# Changes to a minibinder against an EVE domain-containing protein

The target was an EVE domain-containing protein from Liliopsida.

Target sequence: MVKGRQSYWLLKTEPAEWSWEDQRSNGGVSTWDGVRNHQALNHMKSMRLGDRCFFYHSGGGASARRIVGVVEVVKQWYLSSVPDSFRGGRGGDAAGAVDVRSLGEMRRPVELRQIKAEADAMKGFALLKQPRLSVVPVPEGIWERICEMGGGYGETTEEEDEEAETATPPPPSSPPANK

Starting minibinder: QFEQLAPLPPEDRRRVQQQFQRLSKRLGRLRIRSVRVTQEDGRLVGEVEFEDGRRYRARARPEGVEIERV

Predicted starting complex, target first:
């Protein structure tokens, strides 16, 4: 059809390390790095420009585990040389990153427990089958269902008169480490 | 705040700010006392001082941001 299909992902972050608020207030664009698990790295290597990712807060209590926003891939996988070092100009060895930009906040956060309650719609979803995987592929049907559960996402709502927009772009970041 | 990074080119400012925020969190959410831009060998470099006196420099390079304790 138009050009290949769009892929969908879910990125886990500990809010204490890098929250949705950090993502939005930091220019909207961040480097997503610090991923060490090989399966998660392979998923990152598969990402293409424009792919969309749920921004998922992990950790905390059960109600804190939730999808709060959507980012898009704006720079495909590359070797990242620095995040594990406070010093030295050498790059991180096998470390890699993608850059993501905030697209919009989920109108209602979608908690993990809500996702689990939709067992039939979520069949085969790696978020449920591999709880420790920090970069998760999301089948298109599951993406659509989760967006429906959260009421969609948006950064600028045209219905809200002409006041919401022109926010200053915040800078980015990514989770340092993870499962 | 991070407005003091304004002399850096916009993309370098973004990348340096991200690293200083992450560093603050890694140091136990240590509060930043000041941020400034300095010059090193003709290049603009970000510098942060934390409230306990620790200072770091951040050099934005094409392949990443180099962090060094000063």
């Amino acid at each position: 059809m138009v050009k290949g299909r769009q892929s969908y992902w879910l990125l886990k972050t500990e809010p204490a390390e890098w929250s949705w608020e950090d993502q939005r207030s930091n220019g909207g664009v961040s480097t997503w790095d610090g991923v060490r698990n090989h399966q998660a790295l392979n998923h990152m290597k598969s990402m293409r420009l424009g792919d969309r990712c749920f921004f998922y807060h992990s950790g905390g209590g059960a109600s804190a585990r939730r999808i709060v926003g959507v980012v898009e891939v704006v720079k495909q996988w590359y070797l990242s040389s620095v995040p594990d070092s406070f010093r030295g100009g050498r790059g991180g060895d096998a470390a890699g990153a993608v850059d993501v930009r905030s697209l919009g906040e989920m109108r209602r956060p979608v908690e993990l427990r809500q996702i689990k309650a939709e067992a039939d719609a979520m069949k085969g979803f790696a978020l449920l089958k591999q709880p420790r995987l920090s970069v998760v592929p999301v089948p298109e049907g599951i993406w659509e269902r989760i967006c429906e559960m959260g009421g969609g996402y948006g950064e600028t709502t045209e219905e809200e008169d002409e006041e919401a927009e022109t926010a200053t772009p915040p800078p980015p970041s990514s989770p340092p480490a993870n499962k | 705040q991070f407005e003091q990074l304004a002399p850096l080119p916009p993309e370098d400012r973004r990348r340096v700010q991200q690293q200083f925020q992450r560093l603050s969190k890694r140091l136990g959410r240590l509060r930043i006392r000041s941020v400034r831009v300095t010059q090193e060998d003709g290049r603009l470099v970000g510098e942060v001082e934390f409230e306990d006196g620790r200072r770091y420099r951040a050099r934005a390079r094409p392949e990443g941001v180099e962090i060094e304790r000063v």

All structures and effects on binding described here came from computational prediction, not from laboratory measurement.

## p.Gln18His

Compared with the parent (the best design so far, initially the starting one), p.Gln18His produced looser predicted binding. In the binder's first helix, Gln18 had rested against target Ser30 and hydrogen-bonded to the Thr31 backbone. The variant could not be placed reliably, but a rigid imidazole may have been unable to reproduce that bond.

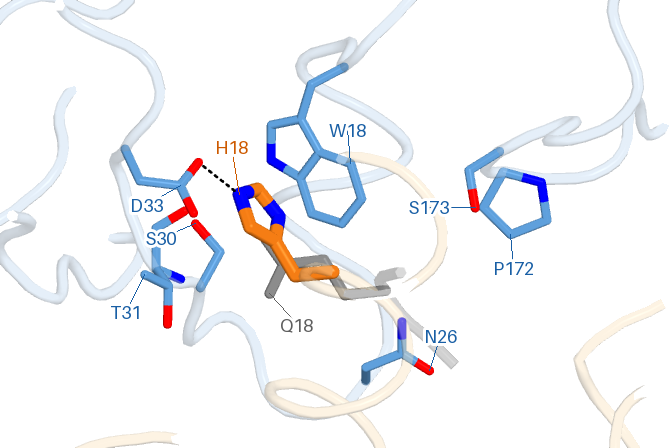
Binder p.Gln18His, with the old side chain in gray, the new in orange, and target residues including Ser30 and Thr31 in blue. In every panel, a dashed line is a polar contact in that particular model; the text counts only contacts that most of the models share.

## p.Lys25Leu

The binder bearing p.Lys25Leu was predicted to engage the target less tightly than the parent did. Lys25, further along the same helix, had lain against target Ala16 and Glu17 and formed a salt bridge with Asp22. The new pose was uncertain, although leucine probably suited this acidic patch poorly.

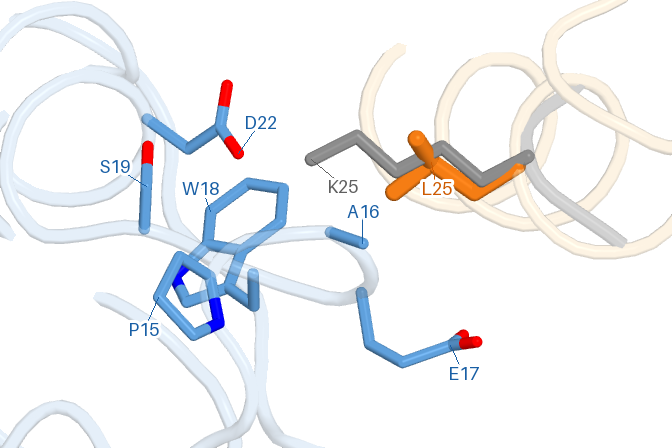
Binder p.Lys25Leu, overlaid on the parent's pose, near target Ala16, Glu17 and Asp22.

## p.Gln21Phe

The effect of p.Gln21Phe was to reduce predicted binding relative to the parent. Binder Gln21, in the first helix, had contacted target Trp18. A phenyl ring can pair well with tryptophan, but no dependable arrangement emerged, perhaps because the ring was too bulky here.

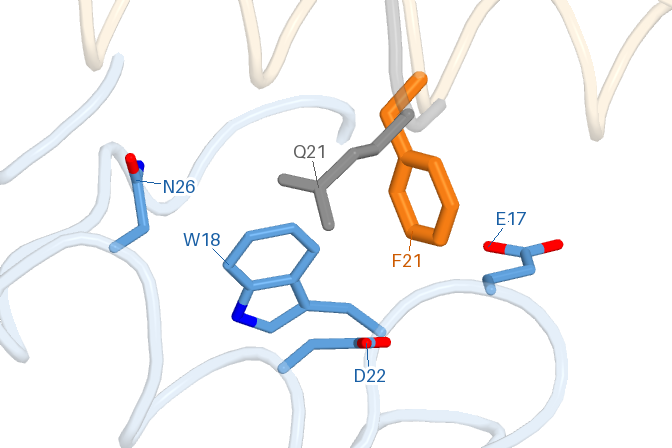
Binder p.Gln21Phe with target Glu17, Trp18, Asp22 and Asn26.

## p.Gln18Ala

Set against the parent, p.Gln18Ala gave looser modelled binding and left the binder's placement unresolved. Alanine has no amide to offer the backbone of target Thr31 and less surface to lay against Ser30. Since a small residue and a ring both lost ground, glutamine's reach and hydrogen bonding seemed to matter.

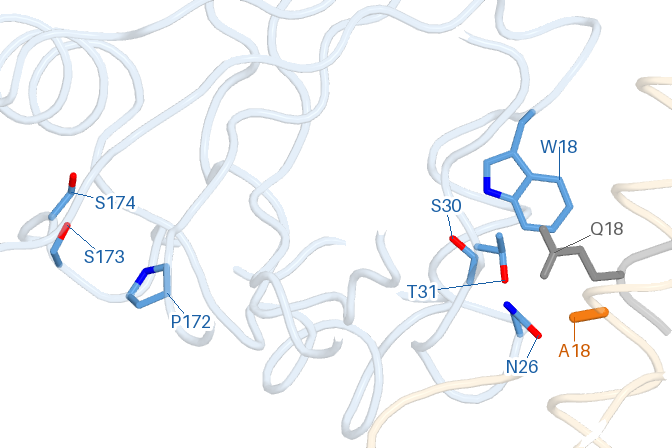
Binder p.Gln18Ala with target Trp18, Asn26, Ser30 and Thr31.

## p.Lys25Arg and p.Glu66Asp

The binder carrying p.Lys25Arg and p.Glu66Asp was expected to hold the target less tightly than the parent did. Arginine preserved the charge that had paired with target Asp22, but in a broader group. Binder Glu66, in the fourth strand, had made no lasting target contact. The complex was poorly defined, and neither conservative change could be blamed alone.

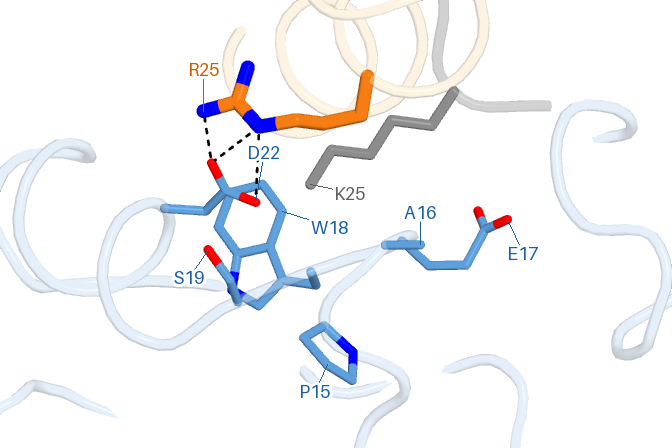
Binder p.Lys25Arg with target Ala16, Glu17 and Asp22.

## p.Arg14Gln and p.Arg22Tyr

Together, p.Arg14Gln and p.Arg22Tyr reduced computed binding relative to the parent. In the binder's first helix, Arg14 had leaned on target Val29, and Arg22 had formed a salt bridge with target Asp33. Losing that charge pair was a plausible cost, but the changes were not separated and no trustworthy pose emerged.

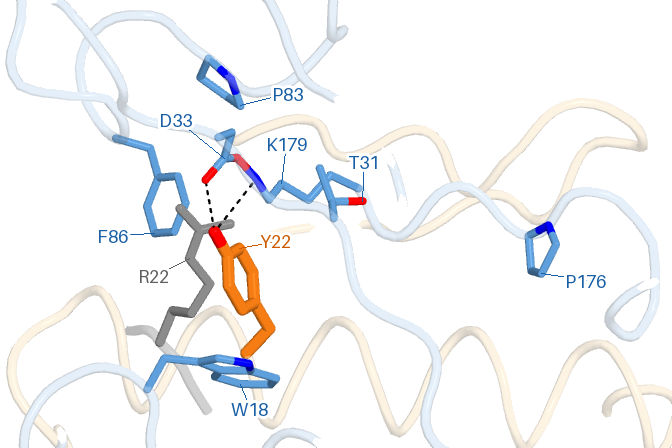
Binder p.Arg22Tyr with target Trp18, Thr31, Asp33 and Phe86.

## p.Gln18Met and p.Tyr56Phe

Combining p.Gln18Met with p.Tyr56Phe produced looser predicted binding than the parent's, with uncertain geometry. Methionine approximates glutamine's length but lacks the amide that bonded to target Thr31. Binder Tyr56, in the third strand, had no persistent target contact, though removing its hydroxyl may also have contributed.

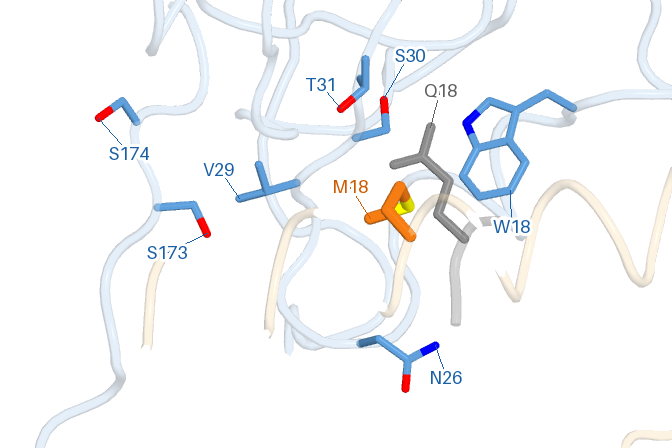
Binder p.Gln18Met with target Trp18, Ser30 and Thr31.

## p.Tyr56Ile

With p.Tyr56Ile, the binder was modelled as engaging the target less tightly than the parent did. Contacts did not explain this, since Tyr56 had no consistent target partner and the variant's placement was unclear. The aromatic ring may have supported the binder's own fold.

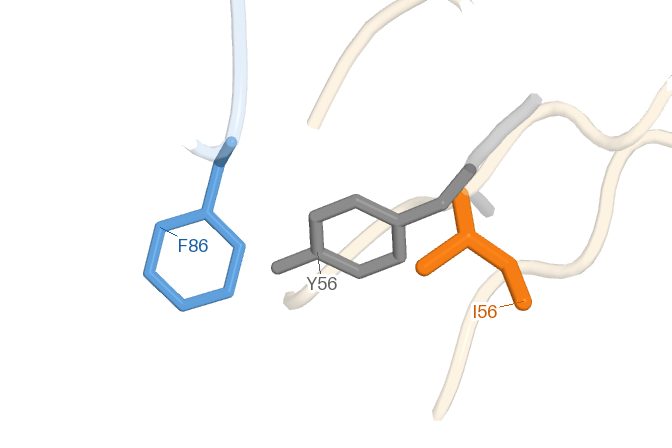
Binder p.Tyr56Ile, overlaid on the parent's pose, with target Phe86.

## p.Glu66Lys

Relative to the parent, p.Glu66Lys improved predicted binding. Binder Glu66 had lacked a stable target contact, and lysine only grazed target Ser81, so direct contacts explained little. Reversing the charge may have made the binder more compatible with the site's acidic residues. This variant became the parent.

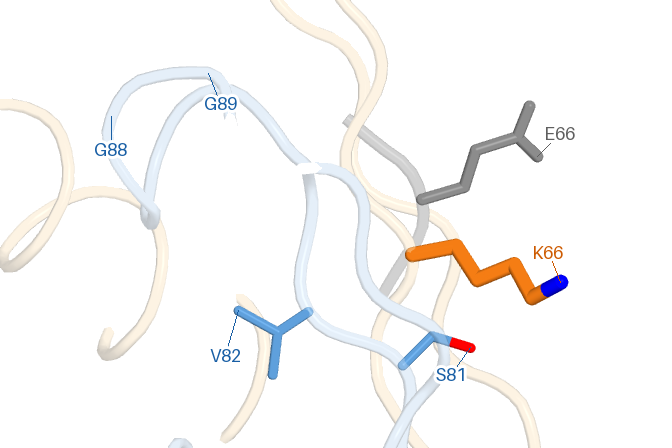
Binder p.Glu66Lys with target Ser81, Val82, Gly88 and Gly89.

## p.Arg22Gln and p.Arg26Ala

Compared with the new parent, p.Arg22Gln with p.Arg26Ala produced much looser predicted binding. Binder Arg22 had lain against target Trp18 and paired with Asp33. One helical turn along, binder Arg26 had paired with target Glu17, contacted Phe86 and hydrogen-bonded to its backbone. The variant found no convincing pose, plausibly because it gave up both salt bridges, although each change's share remained unknown.

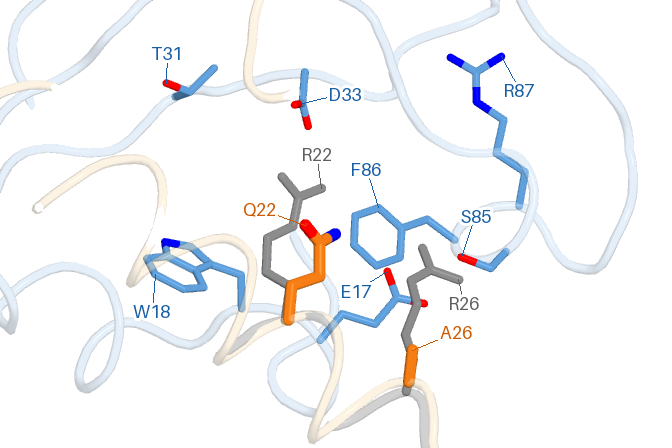
Binder p.Arg22Gln and p.Arg26Ala, overlaid on the parent's pose, with target Glu17, Trp18, Asp33 and Phe86.

## p.Arg15Tyr and p.Glu63Trp

The binder bearing p.Arg15Tyr and p.Glu63Trp was predicted to engage the target far less tightly than the parent did. Its helical Arg15 had only brushed target Thr31, while its loop residue Glu63 had skimmed target Tyr78 through Ser81. Such light contacts did not account for the large loss. Bulky aromatics may have crowded the interface's edges, but the pose was too doubtful to tell.

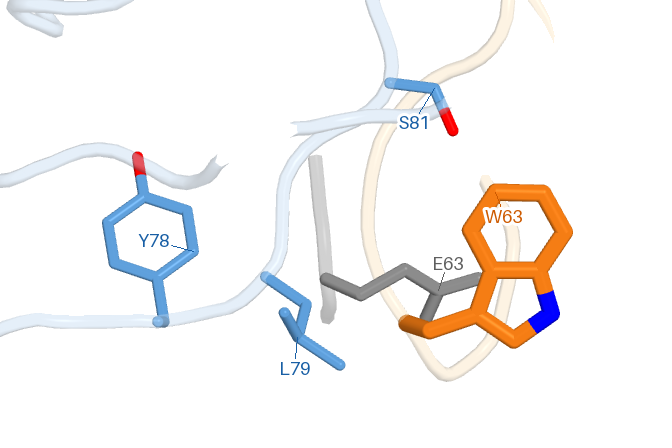
Binder p.Glu63Trp, overlaid on the parent's pose, with target Tyr78, Leu79 and Ser81.

## p.Lys25Gly

The effect of p.Lys25Gly was to reduce modelled binding sharply relative to the parent, leaving no well-defined complex. Binder Lys25 had hydrogen-bonded to the backbone of target Pro15, contacted Ala16 and Glu17, and paired with Asp22. Glycine removed the side chain altogether, and its flexibility may also have destabilized the helix.

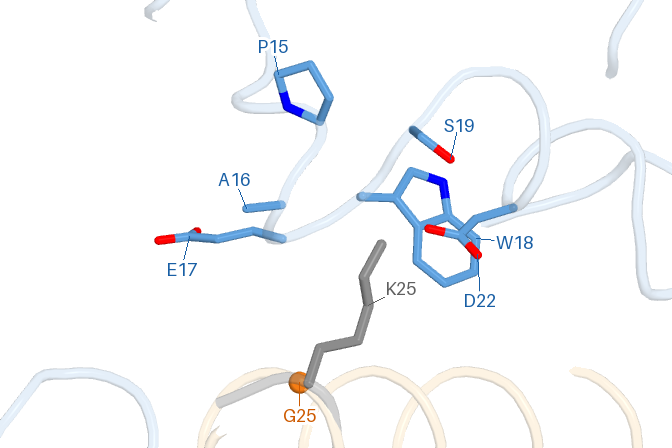
Binder p.Lys25Gly, overlaid on the parent's pose, with target Pro15, Ala16, Glu17 and Asp22.

## p.Gln21Val and p.Lys66His

Introducing p.Gln21Val and p.Lys66His produced tighter predicted binding than the parent's. Binder Gln21 had made only glancing contact with target Trp18, Asp22, Ser25 and Asn26, whereas valine settled against Trp18. Binder His66 just reached target Pro83. Elsewhere, binder Tyr56 gained contact with target Phe86, and binder Arg14 lost contact with target Asn26.

A compact nonpolar group may have fitted beside the tryptophan better than polar glutamine or the larger phenylalanine, though valine's contribution was not isolated. Both changes were carried forward.

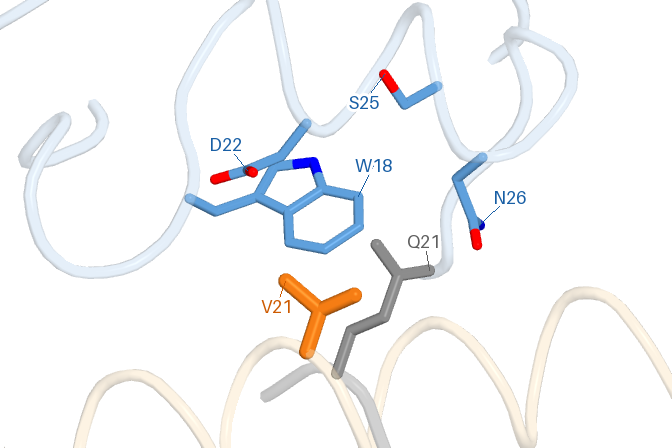
Binder p.Gln21Val with target Trp18, Asp22, Ser25 and Asn26.

## p.Gln18Glu

The binder carrying p.Gln18Glu was expected to hold the target far less tightly than the parent did. Its Gln18 had nestled among target Trp18, Ser30 and Thr31, with hydrogen bonds to Asn26 and the Thr31 backbone. Glutamate has nearly the same shape, but its charged side chain cannot donate a hydrogen bond and is costly to bury. Without a reliable pose, this explanation remained an inference.

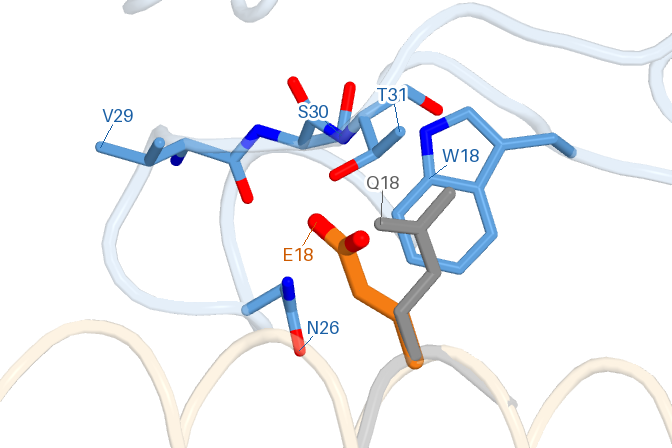
Binder p.Gln18Glu, overlaid on the parent's pose, with target Trp18, Asn26, Ser30 and Thr31.

## p.Leu23Phe and p.Leu27Ile

Jointly, p.Leu23Phe and p.Leu27Ile reduced computed binding relative to the parent. In the first helix, Phe23 met target Phe86 as leucine had, and neither residue at position 27 engaged the target steadily. Binder Glu63 gained a hydrogen bond to target Ser81, and binder His66 a contact with target Val82. The contacts therefore left the loss unexplained; the larger ring or the β-branched isoleucine may have strained the helix's packing.

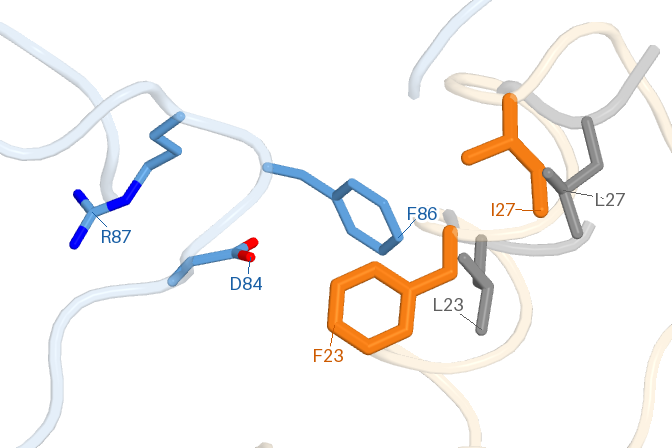
Binder p.Leu23Phe and p.Leu27Ile with target Asp84, Phe86 and Arg87.

## p.Arg14Trp

Compared with the parent, p.Arg14Trp produced tighter predicted binding. Binder Arg14 had rested on target Val29 alone. Tryptophan spread across target Val29, Ser30, Thr31 and Asp99 and made a backbone hydrogen bond to Asn26. The broad indole probably covered this strand surface more fully, outweighing the loss of a backbone hydrogen bond between binder Glu63 and target Ser81. The change was kept.

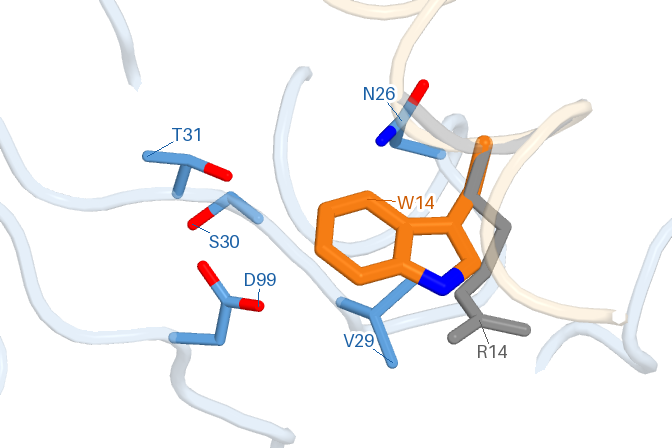
Binder p.Arg14Trp, with the parent overlaid on the new pose, beside target Asn26, Val29, Ser30, Thr31 and Asp99.

## p.Gln18Leu

The binder bearing p.Gln18Leu was predicted to engage the target much less tightly than the parent did. Leucine still touched target Trp18, Ser30 and Thr31, but the hydrogen bonds to Asn26 and the Thr31 backbone disappeared. Binder Lys25 also lost its bond to target Pro15 and its contact with Ala16, and binder Arg26 came away from target Phe86. Glutamine's hydrogen bonding thus appeared to help position the rest of the helix.

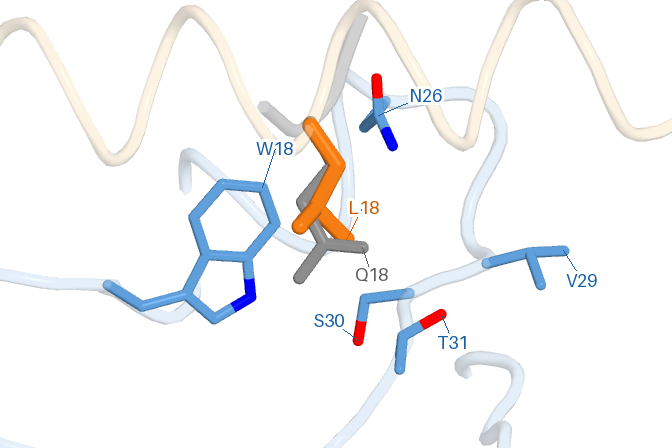
Binder p.Gln18Leu with target Trp18, Asn26, Ser30 and Thr31.

## The resulting design and what the predictions favored

The best design carried p.Arg14Trp, p.Gln21Val and p.Glu66His, the last reached by way of lysine. Its predicted binding was far better than that of the starting design, and its interface was modelled with confidence.

Final sequence: QFEQLAPLPPEDRWRVQQQFVRLSKRLGRLRIRSVRVTQEDGRLVGEVEFEDGRRYRARARPEGVHIERV

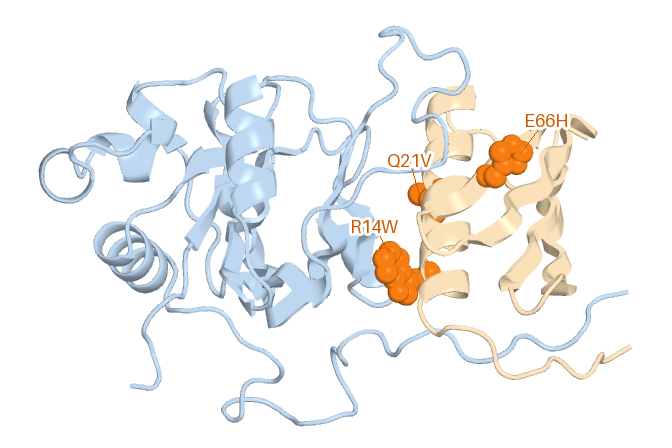
The whole final complex, with the target in pale blue, the binder in pale orange and side chains that differ from the start as orange spheres.

The predictions favored an interface carried by the binder's first helix. Its nonpolar contacts came from a broad aromatic at position 14 over target Val29 to Thr31, a compact valine at 21 against target Trp18, and leucine at 23 against target Phe86. Glutamine at 18, bonded to the target's Thr31 backbone, outperformed every replacement tried, while binder Gln17 added hydrogen bonds to target Ser25 and Asn26.

Around these, the models favored positive side chains: binder Arg15, Arg22 and Lys25 paired with target Asp99, Asp33 and Asp22, respectively, although Arg15 also lay near the like charge of target Lys75. Binder Arg26 rested on target Phe86, and at the peripheral position 66, lysine was preferred to glutamate, with histidine succeeding it alongside Val21.

The predictions argued against replacing binder Gln18 or Lys25, placing a large ring at 21, or exchanging Tyr56 for isoleucine. On the weaker evidence of paired changes, they also discouraged removing the arginines at 15, 22 and 26 or adding aromatic bulk at 23 and 63.